Interviewer: A glutamate on one helix of our target, a BRCT domain-containing protein, faces both chains of an antibody Fv.

The target reads: MIVGVQGTSSFDDYKVFLRAMGVALSGMPENDEYFYIYSAGPAKVNAMVMEFVNVSEKGMKSRGKKIKMYKVAPSWIAENFSEINYFAFLSKPSESNSKLVSEAQLNNVEVGIFKY

The starting Fv reads: VH: QVQLVQSGAEVKKPGASVKVSCKASGYTFTDYSIHWVRQAPGQGLEWMGYIRPSKGITKYNEKFKGKATMTSDTSASTAYMELSSLRSDDTAVYYCARLAPHPYQLESYWGQGTTVTVSS VL: DIVMTQSPSTLSASVGDRVTITCKASQSVDYYLAWYQQKPGKAPKLLISDATSLQSGVPSRFSGSGSGTEFTLTISSLQPDDFATYFCQQKWEHPYTFGQGTKLEIK

Predicted starting complex, target first:
């Protein structure tokens, strides 16, 4: 399963981030061996993804599954939506959605919008 | 070794069209987009758009919609850009490039450029 | 579209000088900024990716700094081979946009 993630520069809620990862994991087919997260930042969101991968790696490995982070530019996400199974966008309630949200929808990629 | 080799220089009259080729080697052609960038004489660089060869998906800079058409031939590992209804201000060097970073590689690769000259 | 503005447009300097070129973005591009060197008749050569990451084979006298909207390229001790035009490029979102360029002239 390949997950794209993007947040706003003001997003800093770890509980909401973990909820987004939980939603993504719930969509992972049982026989899928990979959970790869392509994080388009910004830096705080990249750090949350890296921490999530680090703390989850042992548990995933015990189930015969691999979890990895790939740091990418948002433009890479836009160019590669055909390879992405789920796109999560993280922002504060008052913030507008990024261009990637509408582009994901136009490419028929499942989108989760997480605002807290 | 990643290489992008472009077709040779072209001289055209206003109203004609031109098709520039970009042959890729040293990587799996369908895994990466090919971007097109133009540079008018003495000017800066302008991003024109890209094609993703695996499904022929294109994205154009709004400035070049209707002027440029990007295609590819996956069997030949070659990307193409056609410019229609050429005007004198289309005179430029046109580059193909692999610009979007791969997760493990942050490099860019550029073709040598194709000079298109539009004159009466 | 994100506008990238470089300064100065032309810079004259002597071998051994410390040279600084600036690039300003019209909105935040985080650290997704590249610096290119271009010599006459040649394709651009990538020097620095992600604002600060020096590319393999690029001399250590080149360095980049900044994030968000303001970035700098520094050459700590100018060499004759550094005569070229320098461009910044944002890679945050499409359309990719470049600065107008800085022509570095060596005396």

How do they meet?

Designer: All structures and outcomes here come from computation, not measurement. Numbering each chain sequentially, that glutamate is target Glu79, contacted by heavy-chain Ser33, His35 and Tyr50 and light-chain His94. Light-chain loops also cover the target from Lys71 to Ser75. This design is our initial baseline.

Interviewer: What happens with heavy-chain Tyr50 to Lys, in CDR-H2?

Designer: Predicted binding is sharply reduced. The tyrosine rests against target Glu79, whereas the lysine candidate cannot be placed reliably. An opposite charge is apparently no substitute for the ring's packing.

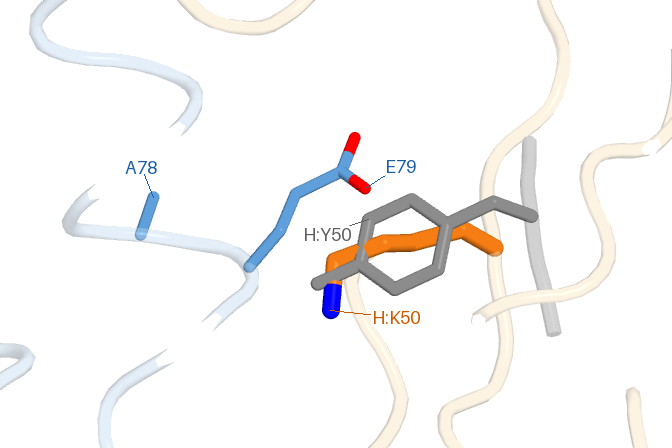
Heavy-chain Tyr50 to Lys, with the old side chain gray, the new one orange, and target Ala78 and Glu79 blue. Each close-up shows one of several predicted models, with close polar atoms joined by dashes; the text goes by what most predictions agree on, which may be fewer bonds.

Interviewer: And light-chain Asp30 to Gly, in CDR-L1?

Designer: It ranks about level, so the baseline stays. The aspartate only grazes target Pro42 and Ala43, and glycine makes no lasting contact. Light-chain Tyr31 also stops packing against target Lys71, seemingly at little cost.

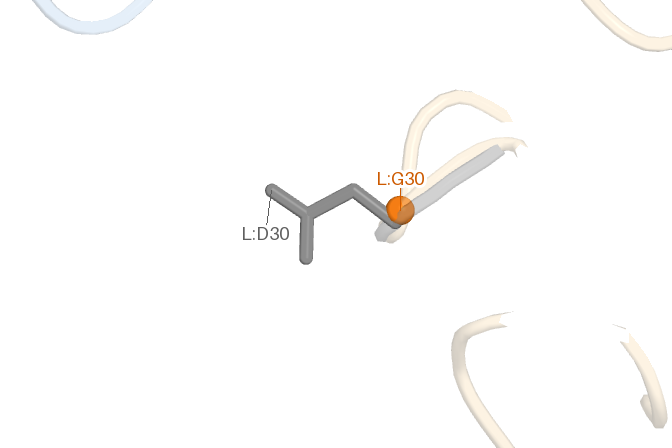
Light-chain Asp30 to Gly, with the old binder overlaid on the new pose and no target residue near enough to draw.

Interviewer: What about light-chain His94 to Gln, in CDR-L3?

Designer: That scores far below the baseline. Histidine lies against target Ser75 and Glu79 and hydrogen-bonds to the latter; with glutamine, no dependable pose emerges. Glutamine can hydrogen-bond too, so the ring's shape probably matters.

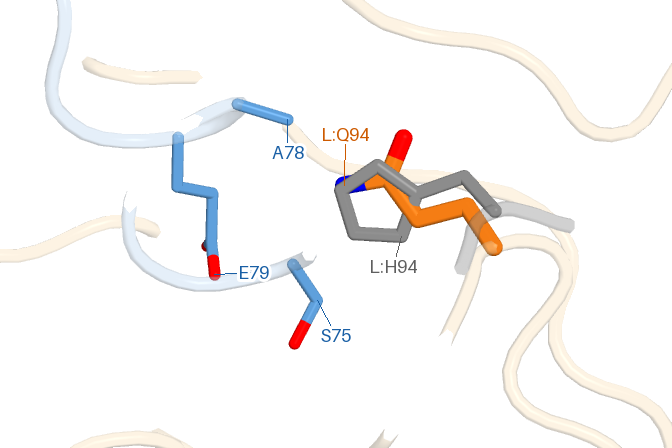
Light-chain His94 to Gln, beside target Ser75, Ala78 and Glu79.

Interviewer: How does heavy-chain Pro101 to Arg fare, in CDR-H3?

Designer: It is predicted to strengthen binding and becomes the baseline. Proline's backbone hydrogen bond to target Trp76 gives way to faint arginine contacts with target Trp76 and Asn80, while heavy-chain Ser33 loses its hydrogen bond to target Glu79. These contacts don't explain the gain, though a positive charge near that glutamate may help.

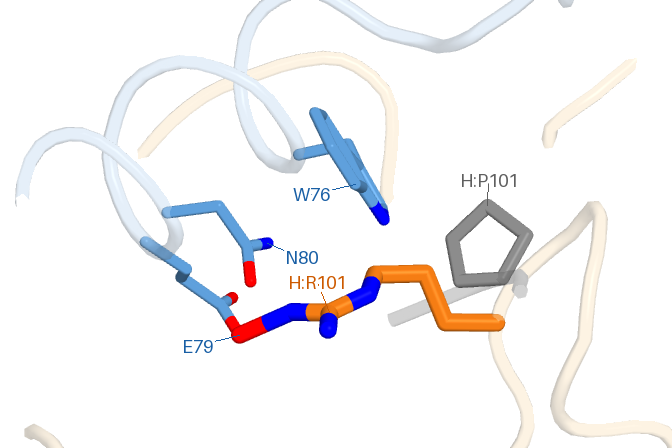
Heavy-chain Pro101 to Arg, with target Trp76, Glu79 and Asn80.

Interviewer: What does heavy-chain His35 to Ile do, in CDR-H1?

Designer: The modelled interaction gets much weaker. In this baseline the histidine only brushes target Glu79, yet isoleucine leaves the pose uncertain. So slight a contact hardly accounts for that; perhaps histidine supports the neighbouring loops.

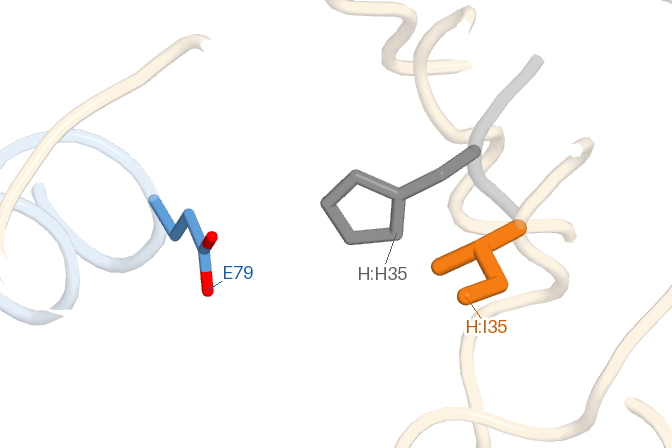
Heavy-chain His35 to Ile, near target Glu79.

Interviewer: Suppose we take heavy-chain Tyr50 to His?

Designer: The candidate ranks lower. Histidine still lies against target Glu79, but packing is lost between heavy-chain Pro103 and target Val72, and between light-chain His94 and target Ser75. A smaller ring seems to do part of tyrosine's job, more than lysine manages.

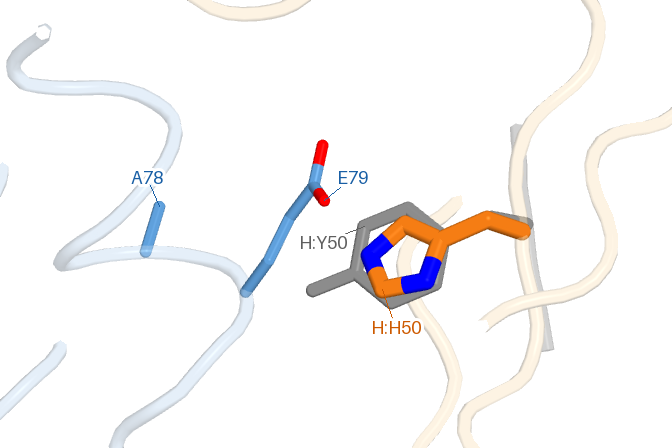
Heavy-chain Tyr50 to His, beside target Ala78 and Glu79.

Interviewer: And light-chain Tyr96 to Ile, in CDR-L3?

Designer: This mutation is predicted to weaken binding greatly. Tyrosine presses on target Ser75 and hydrogen-bonds to target Glu79, while the isoleucine candidate has no trustworthy placement. The shorter side chain presumably lacks the reach and hydroxyl to serve both.

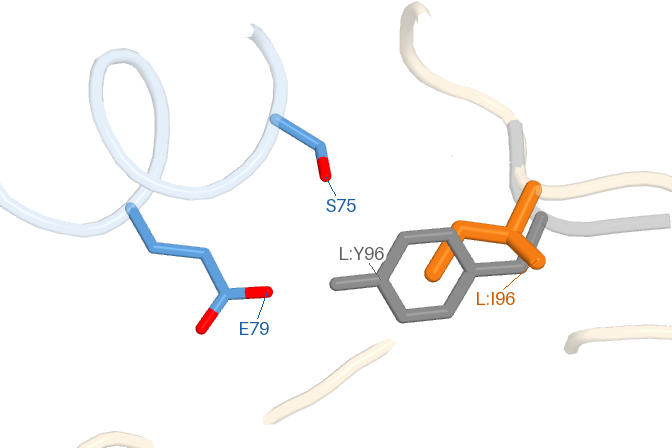
Light-chain Tyr96 to Ile, with target Ser75 and Glu79.

Interviewer: In the same loop, what about light-chain Trp92 to Tyr?

Designer: Predicted binding is improved, and the mutation joins the baseline. Tyrosine keeps the packing against target Pro74 and the backbone hydrogen bonds to target Ser75, but drops tryptophan's contact with target Ala73. No new contact explains the gain; the smaller ring may simply fit more easily.

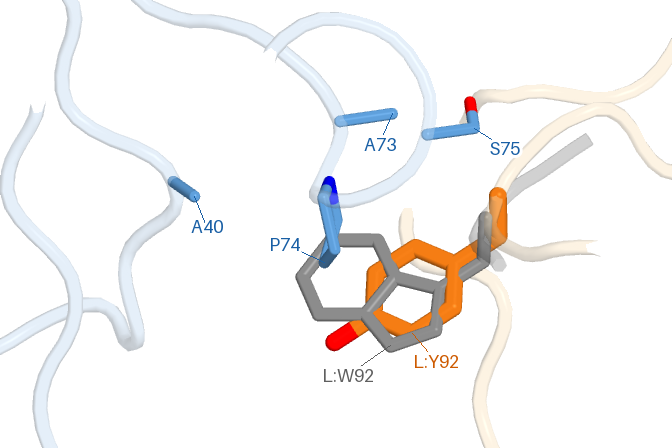
Light-chain Trp92 to Tyr, among target Ala40, Ala73, Pro74 and Ser75.

Interviewer: How does light-chain Tyr32 to Phe compare, in CDR-L1?

Designer: Predicted binding is essentially unchanged, so tyrosine stays. Both rings sit against target Val72 and Ala73, but phenylalanine cannot hydrogen-bond to their backbone. The hydroxyl therefore looks dispensable.

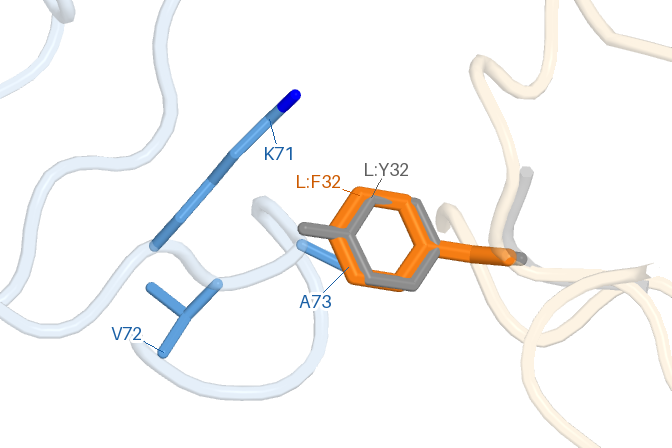
Light-chain Tyr32 to Phe, beside target Lys71, Val72 and Ala73.

Interviewer: And light-chain Tyr32 to Asn?

Designer: It ranks far lower. Asparagine loses the packing as well as the hydrogen bonds, and only just reaches target Ala73. Taken with phenylalanine, this suggests the ring is what counts along this target loop.

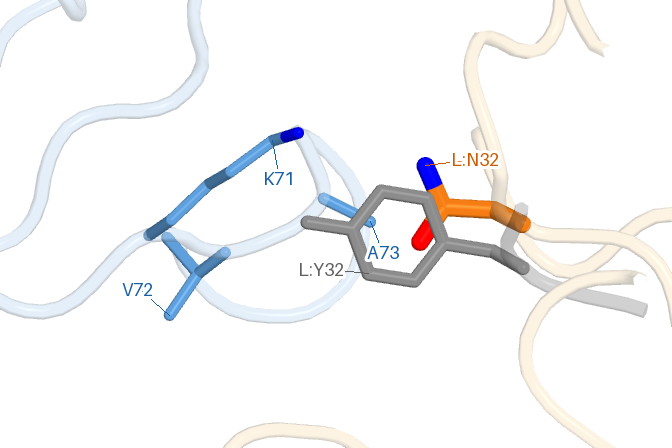
Light-chain Tyr32 to Asn, with target Lys71, Val72 and Ala73.

Interviewer: What comes of heavy-chain Lys55 to Leu, in CDR-H2?

Designer: The modelled interaction is about as strong as before, and the baseline stands. Lysine leans on target Ser82, which leucine merely skims, so that contact probably contributes little.

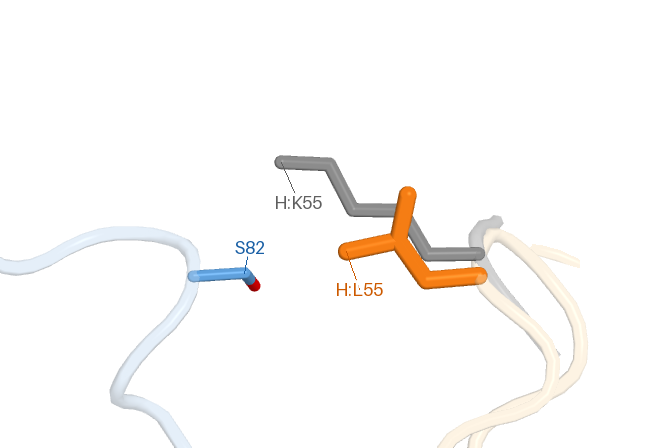
Heavy-chain Lys55 to Leu, near target Ser82.

Interviewer: What about heavy-chain Ser33 to Leu, in CDR-H1?

Designer: This candidate scores far above the baseline and replaces it. Serine by now scarcely meets target Glu79, whereas leucine packs against it, plausibly filling space beside the glutamate's nonpolar stem. The gain comes despite a lost salt bridge between heavy-chain Arg52 and target Glu83.

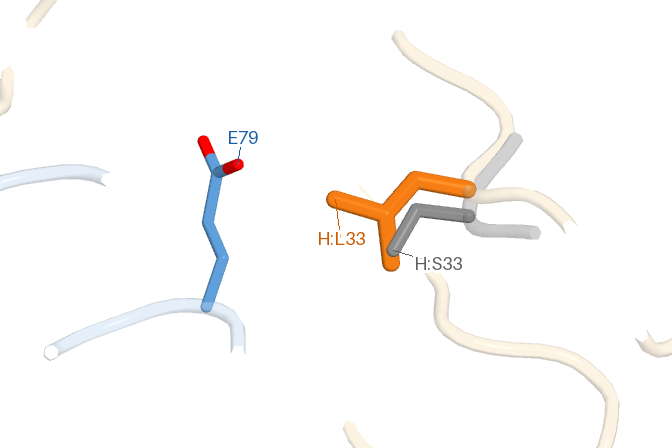
Heavy-chain Ser33 to Leu, beside target Glu79.

Interviewer: How about heavy-chain Tyr104 to Glu, in CDR-H3?

Designer: It ranks about the same and is not carried forward. Tyrosine packs against target Tyr38 and Tyr70, hydrogen-bonding to the former; glutamate just grazes target Trp76. Heavy-chain Arg101 also loses a hydrogen bond it now makes to target Ser75. The contacts don't explain why these losses cost so little.

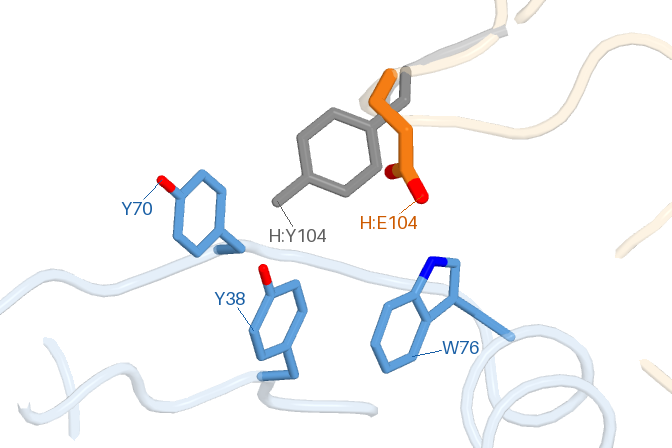
Heavy-chain Tyr104 to Glu, with target Tyr38, Tyr70 and Trp76.

Interviewer: And heavy-chain Leu33 to Ala?

Designer: Predicted binding is reduced, so leucine stays. Its packing against target Glu79 disappears, alanine holds no consistent contact, and heavy-chain Arg101 again loses its bond to target Ser75. Like serine, alanine seems too small here.

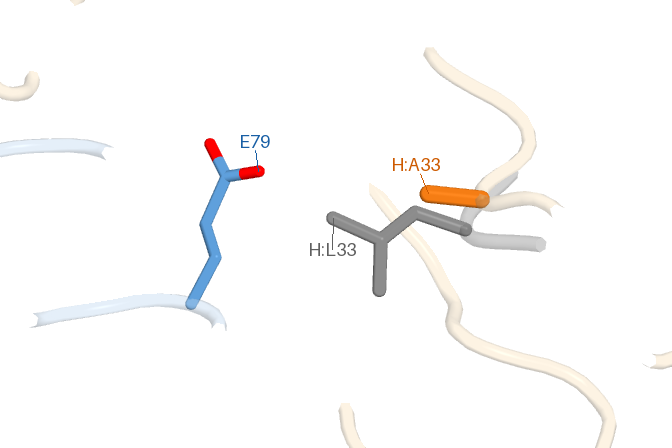
Heavy-chain Leu33 to Ala, near target Glu79.

Interviewer: Which candidate is best overall?

Designer: The one combining heavy-chain Ser33 to Leu, heavy-chain Pro101 to Arg and light-chain Trp92 to Tyr. It ranks far higher than the start, with a confidently predicted interface.

Its sequence is: VH: QVQLVQSGAEVKKPGASVKVSCKASGYTFTDYLIHWVRQAPGQGLEWMGYIRPSKGITKYNEKFKGKATMTSDTSASTAYMELSSLRSDDTAVYYCARLARHPYQLESYWGQGTTVTVSS VL: DIVMTQSPSTLSASVGDRVTITCKASQSVDYYLAWYQQKPGKAPKLLISDATSLQSGVPSRFSGSGSGTEFTLTISSLQPDDFATYFCQQKYEHPYTFGQGTKLEIK

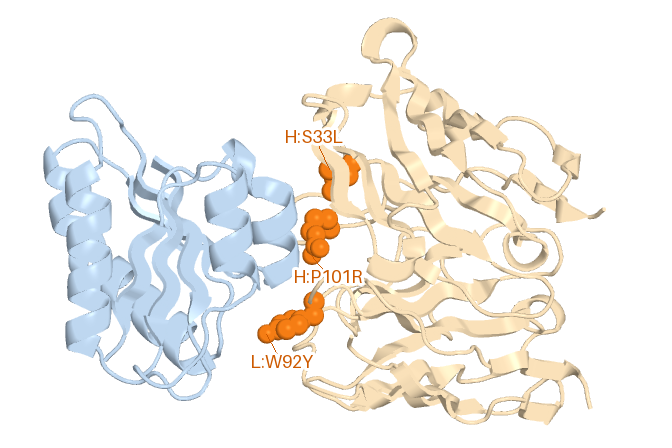
The whole final complex, with the target pale blue, the binder pale orange and side chains that differ from the start as orange spheres.

Interviewer: So what does this target want from a binder?

Designer: The predictions favor enclosing target Glu79. Heavy-chain Leu33 and Tyr50 supply bulky packing, light-chain His94 and Tyr96 offer rings that hydrogen-bond, and in the final model heavy-chain Arg101 adds a salt bridge.

Along target Val72 to Ser75, they favor an aromatic ring at light-chain 32, with or without a hydroxyl, and tyrosine over tryptophan at light-chain 92, whose backbone pairs with target Ser75. Light-chain 30 and heavy-chain 55 and 104 each tolerate the one replacement tried.

They disfavor small side chains at heavy-chain 33, histidine at heavy-chain 50 and, most strongly, giving up the rings at heavy-chain 35 and 50 or light-chain 32, 94 and 96.